Scientist: A lone tryptophan sits on a loop near the N-terminus of our target, a putative addiction module antidote protein from Alphaproteobacteria. How does this 63-residue minibinder meet it?

The target sequence is: MPIKTTKWNLEEHFTTPESQRALLDDALETGDAGHIANAIGIIARARGITEVAEQAGVTRMALYKGLTKDGDPKLSTVLGVLEALGYKLTAKAA

The starting binder is: DSAEELMRRLRKAMKNQGGDIRPVRVLIKQLVKEFPKSSSDERLLEAFKELLKEIDEKLREQQ

Predicted starting complex, target first:
């Protein structure tokens, strides 16, 4: 059975740690919750949403709803997902 | 070939009015950065650079 190609998913193009980090860094520079949530969502789907949700201690639905351009997820969700993805959030002086 | 299909998909993603085009910009920047390692087609490189300019213009308008 052929691979389904009727829907284009950006996560298929962000498969390496380097590309995923670039996506995350770009979003974080905006300071915008929607851009940040969306970027994390793309990375989470690239790595496997079910496994990420389990490791972060949240439901798949919480990630699906919150990690979108229009999402504003709780900080605890963002931190749990980032940790599951192998990232630590730190602050850098402006 | 697969590079031209990618260009078509990128342009389609840019027209998504409800989507976030910043991830598309990141992808194109990576493609331009890696171009000498994966392709010798200078026409395609030019097309990616033009697309990047279009994205930058769209992002400025959304500020």
């Amino acid at each position: 059975m052929p691979i389904k190609t009727t829907k284009w998913n950006l996560e298929e193009h962000f498969t390496t740690p380097e590309s995923q980090r670039a996506l995350l860094d770009d979003a974080l520079e905006t300071g915008d919750a929607g851009h940040i949530a969306n970027a994390i969502g793309i990375i989470a789907r690239a790595r496997g949403i079910t496994e990420v949700a389990e490791q972060a201690g949240v439901t798949r639905m919480a990630l699906y709803k919150g990690l979108t351009k229009d999402g504003d997820p709780k900080l605890s969700t963002v931190l749990g997902v980032l940790e599951a993805l192998g990232y630590k959030l730190t602050a850098k002086a402006a | 070939d697969s590079a031209e299909e990618l260009m078509r998909r990128l342009r389609k993603a840019m027209k998504n009015q409800g989507g976030d085009i910043r991830p598309v910009r990141v992808l194109i920047k990576q493609l331009v950065k890696e171009f000498p390692k994966s392709s010798s087609d200078e026409r395609l490189l030019e097309a990616f650079k033009e697309l990047l300019k279009e994205i930058d213009e769209k992002l400025r308008e959304q500020q």

Colleague: All the structures and outcomes here are computed, and no experiment supports them. The binder's first helix lays Leu6, Arg9, Leu10 and Ala13 against that tryptophan, Trp8. From the binder's loop, Asp20 hydrogen-bonds to target His35 and Asn38. On its second helix, Pro23, Val24, Val26 and Leu27 cover a largely nonpolar patch that includes target Leu10, Phe14, Leu23 and Ile42, while binder Arg22 and Arg25 form salt bridges with target Asp26.

Scientist: With that design as the incumbent, what do L10N, R22K and Q30E do together?

Colleague: The mutant scores far below it, with no reliable placement on the target. Originally, binder Leu10 rests on target Trp8, Arg22 pairs with target Asp26 and lies against Thr30 and His35, and Gln30 touches target Ser19. Losing a nonpolar side chain or arginine's broad charged group could matter, but the effects cannot be separated.

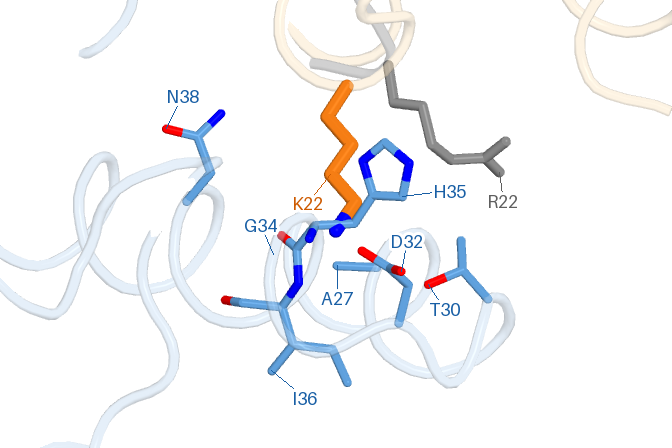
R22K is overlaid on the earlier pose, with the old side chain gray, the new one orange, and target residues including Thr30 and His35 blue. Only one of the repeated predictions is pictured each time, with dashes for its possible hydrogen bonds; a bond that most other predictions lack is treated as absent in the text.

Scientist: What about R9V, V26Y and L27H?

Colleague: Predicted binding is far weaker, and the binder's position becomes uncertain. In the incumbent, Arg9 meets target Trp8, Val26 nestles among target Phe14, Ala22, Leu23 and Asp26, and Leu27 covers target Trp8, His13 and Phe14. Tyrosine may be too bulky and histidine too polar for those places.

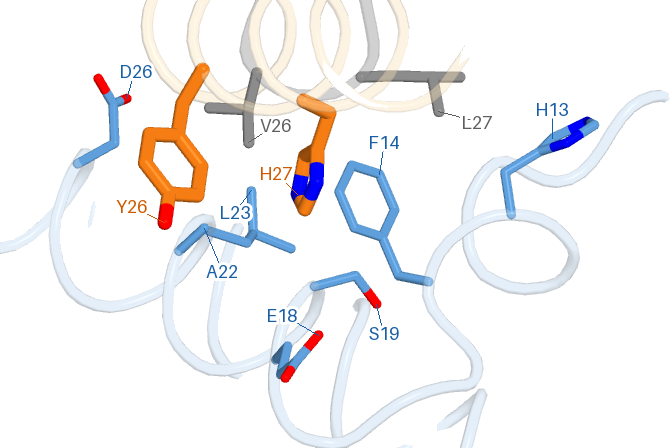
L27H and V26Y are overlaid on the earlier pose beside target His13, Phe14, Ala22 and Leu23.

Scientist: And R9A alone?

Colleague: It scores about level with the incumbent and is not kept. Arginine lies against target Trp8, whereas alanine hardly reaches it, which suggests that this arginine contributes little.

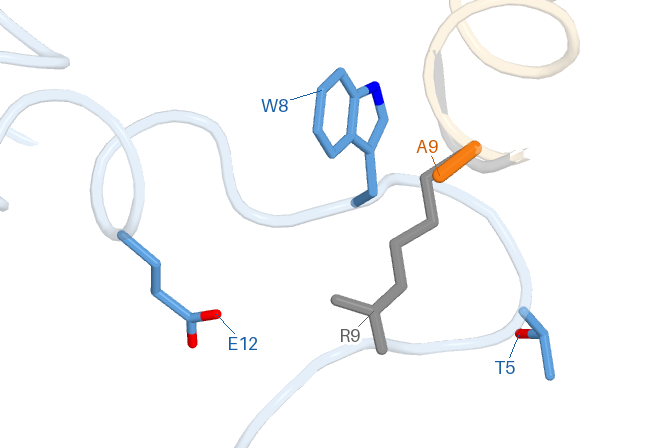
R9A is shown with target Thr5, Trp8 and Glu12.

Scientist: How does V26D fare?

Colleague: The calculation strongly disfavors it and finds no dependable complex. Aspartate probably pays heavily for shedding water where valine fits against target Phe14 and Leu23, and the target's own Asp26 may repel it.

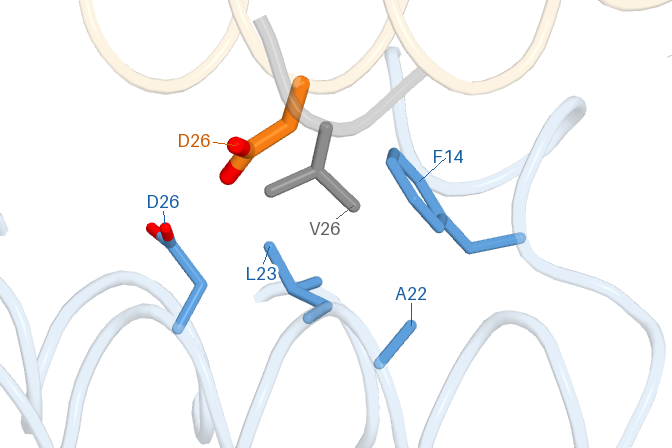
V26D is overlaid on the earlier pose among target Phe14, Ala22, Leu23 and Asp26.

Scientist: Suppose the substitutions are L6F, P23V and V26I.

Colleague: That mutant scores far below the incumbent and has no trustworthy pose. It alters the Leu6 contact with target Trp8, the Pro23 contact with target Leu23 and Ile42, and the Val26 site. All the replacements are nonpolar, so shape seems to matter as well as hydrophobicity.

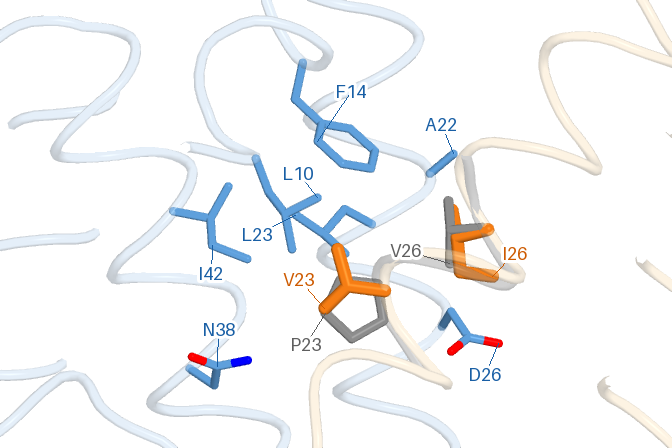
P23V and V26I appear with target Phe14, Leu23 and Ile42.

Scientist: What happens with L10M, R22L and L27F?

Colleague: Predicted binding is much weaker, with no clear docking arrangement. Leucine cannot reproduce the salt bridge from binder Arg22 to target Asp26, and the other substitutions may disturb packing around target Trp8 and Phe14. Their individual shares are unknown.

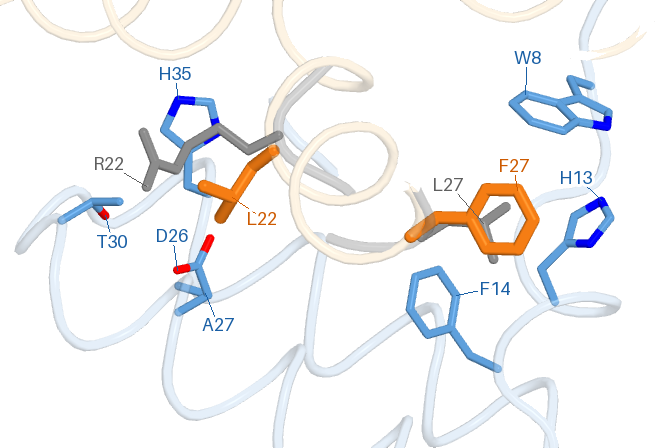
R22L and L27F are drawn with target His13, Phe14, Asp26 and His35.

Scientist: And L6I, R22H and L27E?

Colleague: They are heavily disfavored by the calculation, leaving the new contacts unresolved. Histidine, shorter and mostly neutral, is probably a poor partner for target Asp26, while glutamate puts charge where Leu27 meets the target's aromatic rings. Reshaping binder Leu6 beside target Trp8 may also contribute.

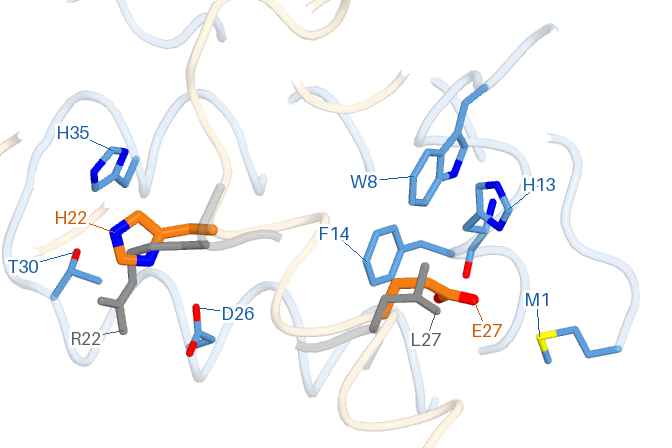
R22H and L27E are shown near target Trp8, Phe14, Asp26 and His35.

Scientist: What do L6T, P23L and V26L give?

Colleague: A mutant that scores far below the incumbent and cannot be placed with confidence. Threonine offers target Trp8 less nonpolar surface, and the leucines may crowd the area around target Leu23 where compact Pro23 and Val26 fit. No single cause is isolated.

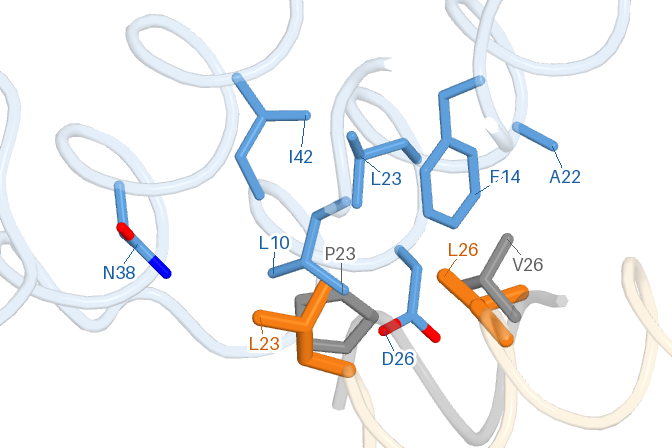
P23L and V26L appear beside target Phe14, Leu23 and Ile42.

Scientist: In the binder's loop, what does D20R do?

Colleague: Predicted binding is essentially unchanged, so the incumbent stays. Aspartate's hydrogen bonds to target His35 and Asn38 give way to one from arginine to the backbone of target Trp8. The binder's Gly19 backbone now bonds to Asn38, and its Val24 reaches Trp8, which may compensate.

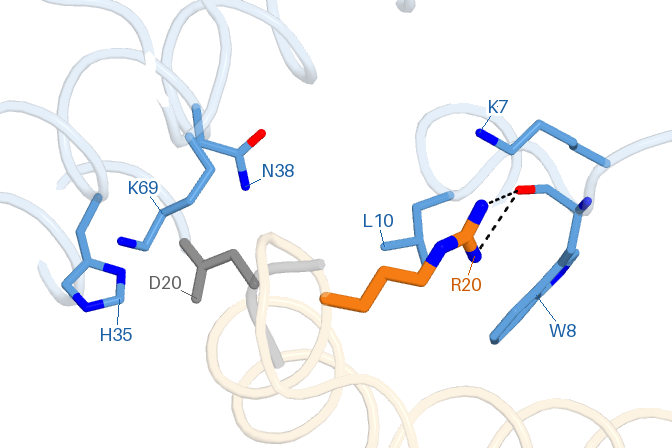
D20R is drawn with target Trp8, His35 and Asn38.

Scientist: And D20T?

Colleague: It also scores on a par with the incumbent and is not kept. Threonine leans on target Leu10 instead of making aspartate's hydrogen bonds, and the binder's Gly19 backbone again picks up target Asn38. In this background the loop seems to have alternatives.

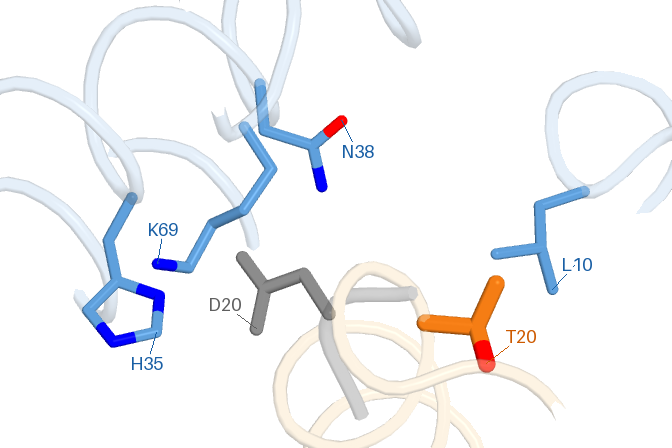
D20T is shown with target Leu10, His35, Asn38 and Lys69.

Scientist: What about R9E, A13L and E34H?

Colleague: This mutant scores above the incumbent and replaces it. Glu9 keeps the contact with target Trp8 and adds packing and a hydrogen bond to target His13. Leu13 extends beyond alanine's reach to span target Trp8, Leu10 and His13. His34 hydrogen-bonds to target Glu18, where the old glutamate has no steady partner.

Elsewhere, binder Lys12 settles against Trp8 and Lys33 forms a salt bridge with Glu18, while binder Leu10 leaves Trp8. Broader nonpolar coverage and better polar pairing are both plausible reasons, but the credit belongs to the set.

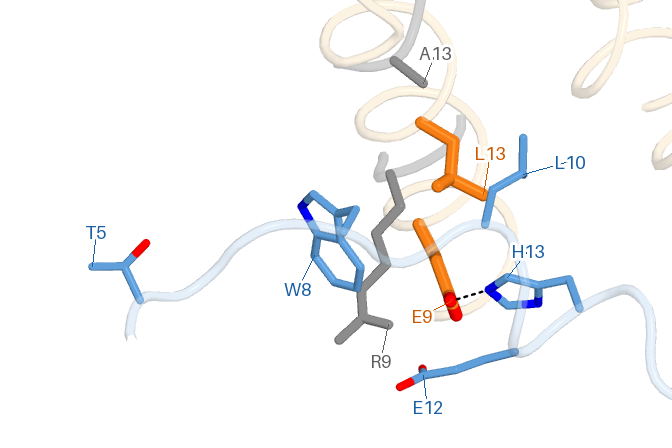
A13L and R9E appear with target Trp8, Leu10 and His13.

Scientist: With those carried forward, how does N16W fare?

Colleague: Predicted binding is weaker. The new tryptophan lies against target Trp8, which asparagine only grazes, but binder Val24 loses contact with target Leu10. Accommodating the large ring may shift the neighboring packing.

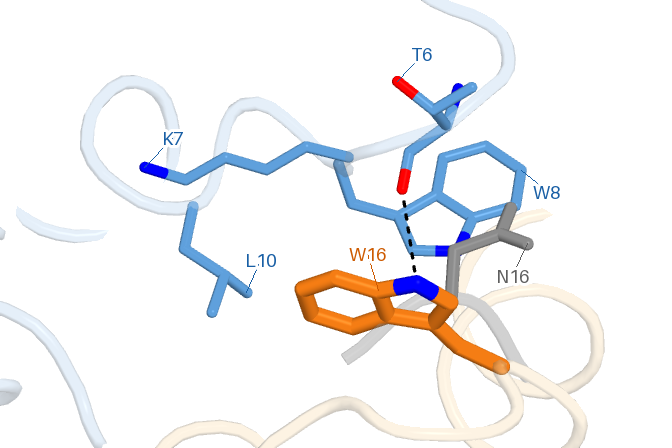
N16W is drawn beside target Thr6, Lys7, Trp8 and Leu10.

Scientist: And K33L?

Colleague: The calculation has no real preference, so Lys33 stays. Leucine gives up the salt bridge to target Glu18 and finds no lasting contact, while binder Glu9 gains a hydrogen bond to target Trp8 and Asp20 rests against target His35. The bridge appears dispensable, or easily offset.

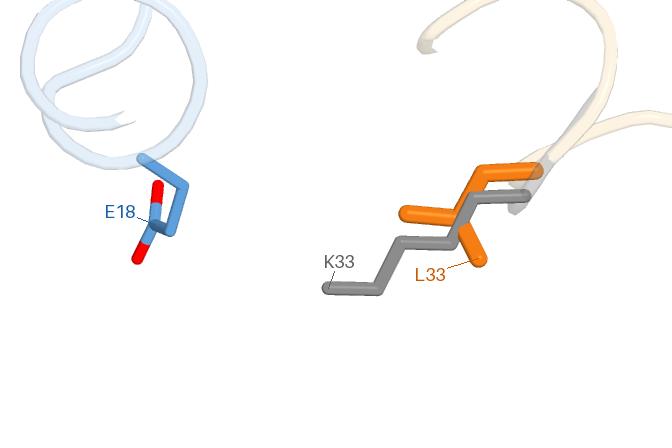
K33L is shown with target Glu18.

Scientist: What comes of E9Y, Q17E and D20A?

Colleague: The mutant scores below the incumbent. Tyr9 still touches target Trp8 but loses glutamate's packing and hydrogen bond with target His13. Position 17 goes from brushing target Leu10 to lying against Trp8. Ala20 only skims target Leu10 and cannot make aspartate's bonds to His35 and Asn38. The binder's Gly19 backbone takes up Asn38, but its Val24 leaves target Leu10. Together, the losses presumably outweigh the gains.

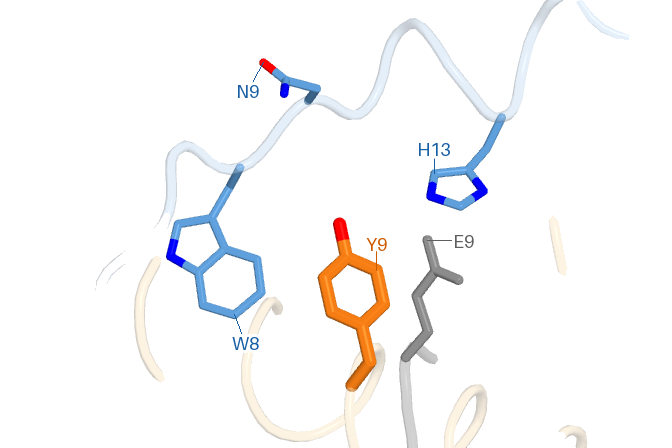
E9Y appears with target Trp8, Asn9 and His13.

Scientist: What does R22Y do by itself?

Colleague: Predicted binding is far weaker, and no convincing pose emerges. Arginine supplies both a positive charge for target Asp26 and a long side chain along target Thr30 and His35. A rigid, neutral ring probably cannot fill that role.

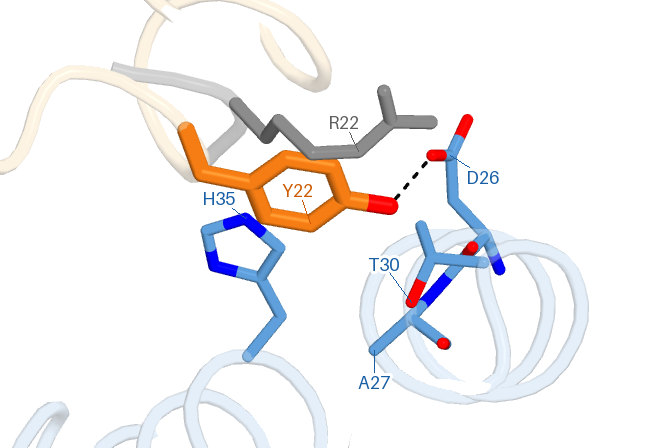
R22Y is drawn among target Asp26, Ala27, Thr30 and His35.

Scientist: And L27P?

Colleague: It is strongly disfavored by the calculation, with the bound arrangement uncertain. Proline lacks leucine's reach toward target His13 and Phe14. It also lacks a backbone amide hydrogen, so it may distort the binder's second helix.

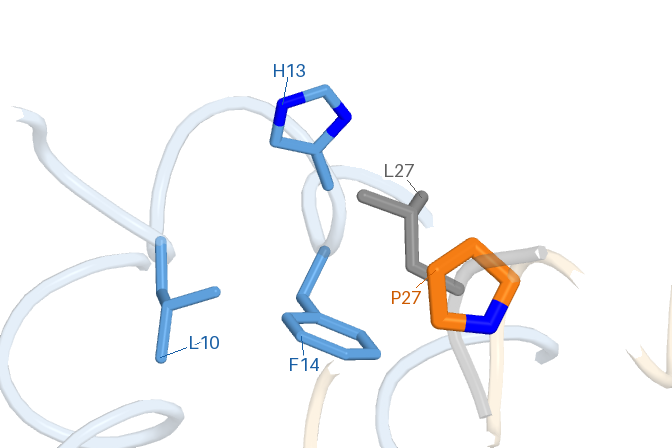
L27P is shown beside target Leu10, His13 and Phe14.

Scientist: How about L27F alone?

Colleague: It scores below the incumbent. Phenylalanine touches target His13 and Phe14 just as leucine does, so the contacts do not explain the drop. The flat ring may simply fit less well.

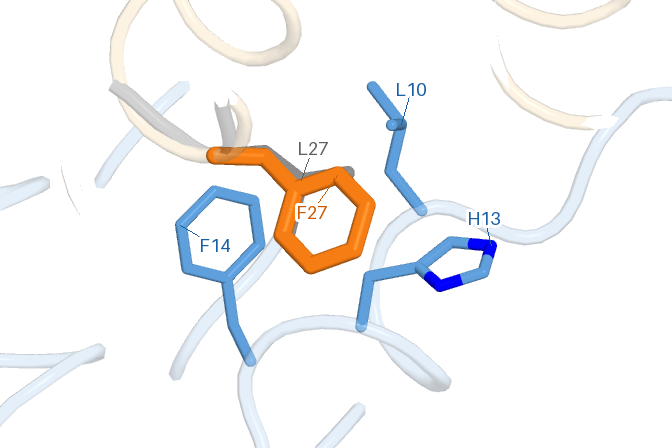
L27F appears with target Leu10, His13 and Phe14.

Scientist: What happens with K12F?

Colleague: Predicted binding is stronger, and this mutant becomes the incumbent. Both side chains lie against target Trp8, but phenylalanine offers an uncharged aromatic face that probably suits the indole better. Nearby, binder Glu5 gains a hydrogen bond to target Thr6, and Glu9 now touches Thr6 and bonds to the backbone of target Lys7. The ring may help seat that whole target loop.

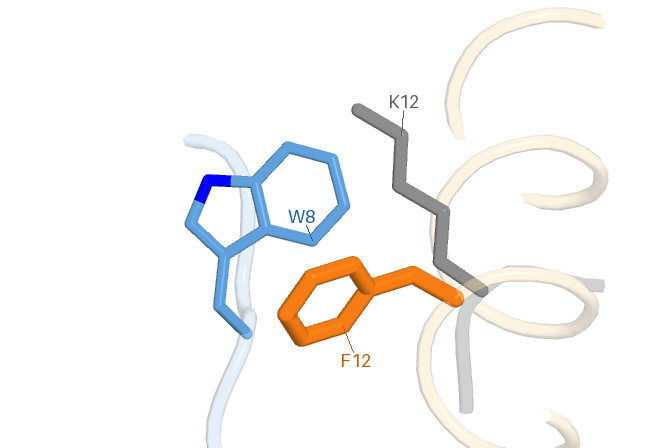
K12F is drawn with target Trp8.

Scientist: And D20Q on that design?

Colleague: It scores far below the incumbent. Glutamine keeps a hydrogen bond to target Asn38 and touches target Leu10, but loses target His35 and Lys69. The links from binder Glu5 and Glu9 to target Thr6 and the Lys7 backbone also disappear. Since arginine and threonine are tolerated here in the starting design, the cost may reflect this wider disturbance in the newer background more than an absolute need for aspartate.

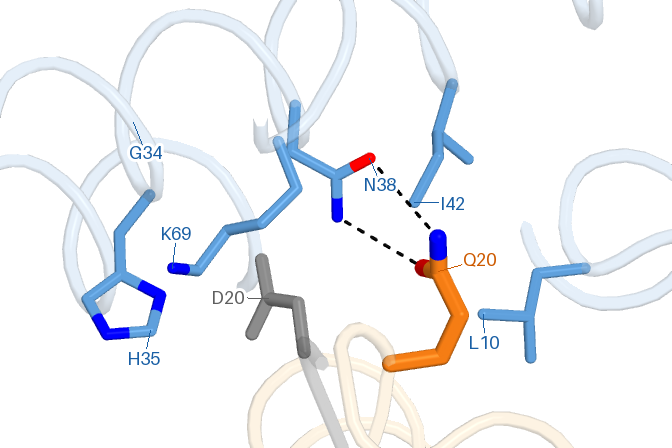
D20Q is shown with target Leu10, His35, Asn38 and Lys69.

Scientist: Which design is best overall?

Colleague: The one carrying R9E, K12F, A13L and E34H. It scores far above the start, and its interface is predicted with confidence.

Its sequence is: DSAEELMRELRFLMKNQGGDIRPVRVLIKQLVKHFPKSSSDERLLEAFKELLKEIDEKLREQQ

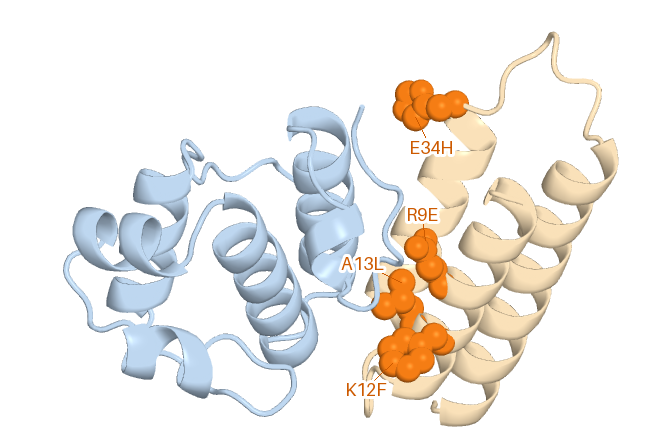
The whole final complex shows the target in pale blue and the binder in pale orange, with side chains that differ from the start as orange spheres.

Scientist: So what does this target want from a binder?

Colleague: On the binder's first helix, the predictions favor an aromatic Phe12 against target Trp8, with Glu5 and Glu9 hydrogen-bonding to target Thr6 and the Lys7 backbone. Nonpolar Leu13 covers target Asn9, Leu10 and His13, though its benefit is never isolated. Neither Lys33 nor His34 keeps a steady target contact in the final model.

On the second helix, they favor closely fitted nonpolar side chains: Pro23 against target Leu10, Leu23 and Ile42, Val26 against target Phe14, Ala22 and Leu23, and Leu27 against target His13 and Phe14. Beside these, Arg22 and Arg25 supply positive charge for target Asp26. In the final background, loop residue Asp20 is worth keeping for target His35 and Asn38.

Single substitutions argue against tryptophan at binder position 16, glutamine at 20, tyrosine at 22, aspartate at 26, and proline or phenylalanine at 27. Larger side chains at 23 and 26 are disfavored too, although that evidence comes only from combinations. Overall, the predictions favor preserving the second helix's central contacts while improving the fit around the target's tryptophan loop.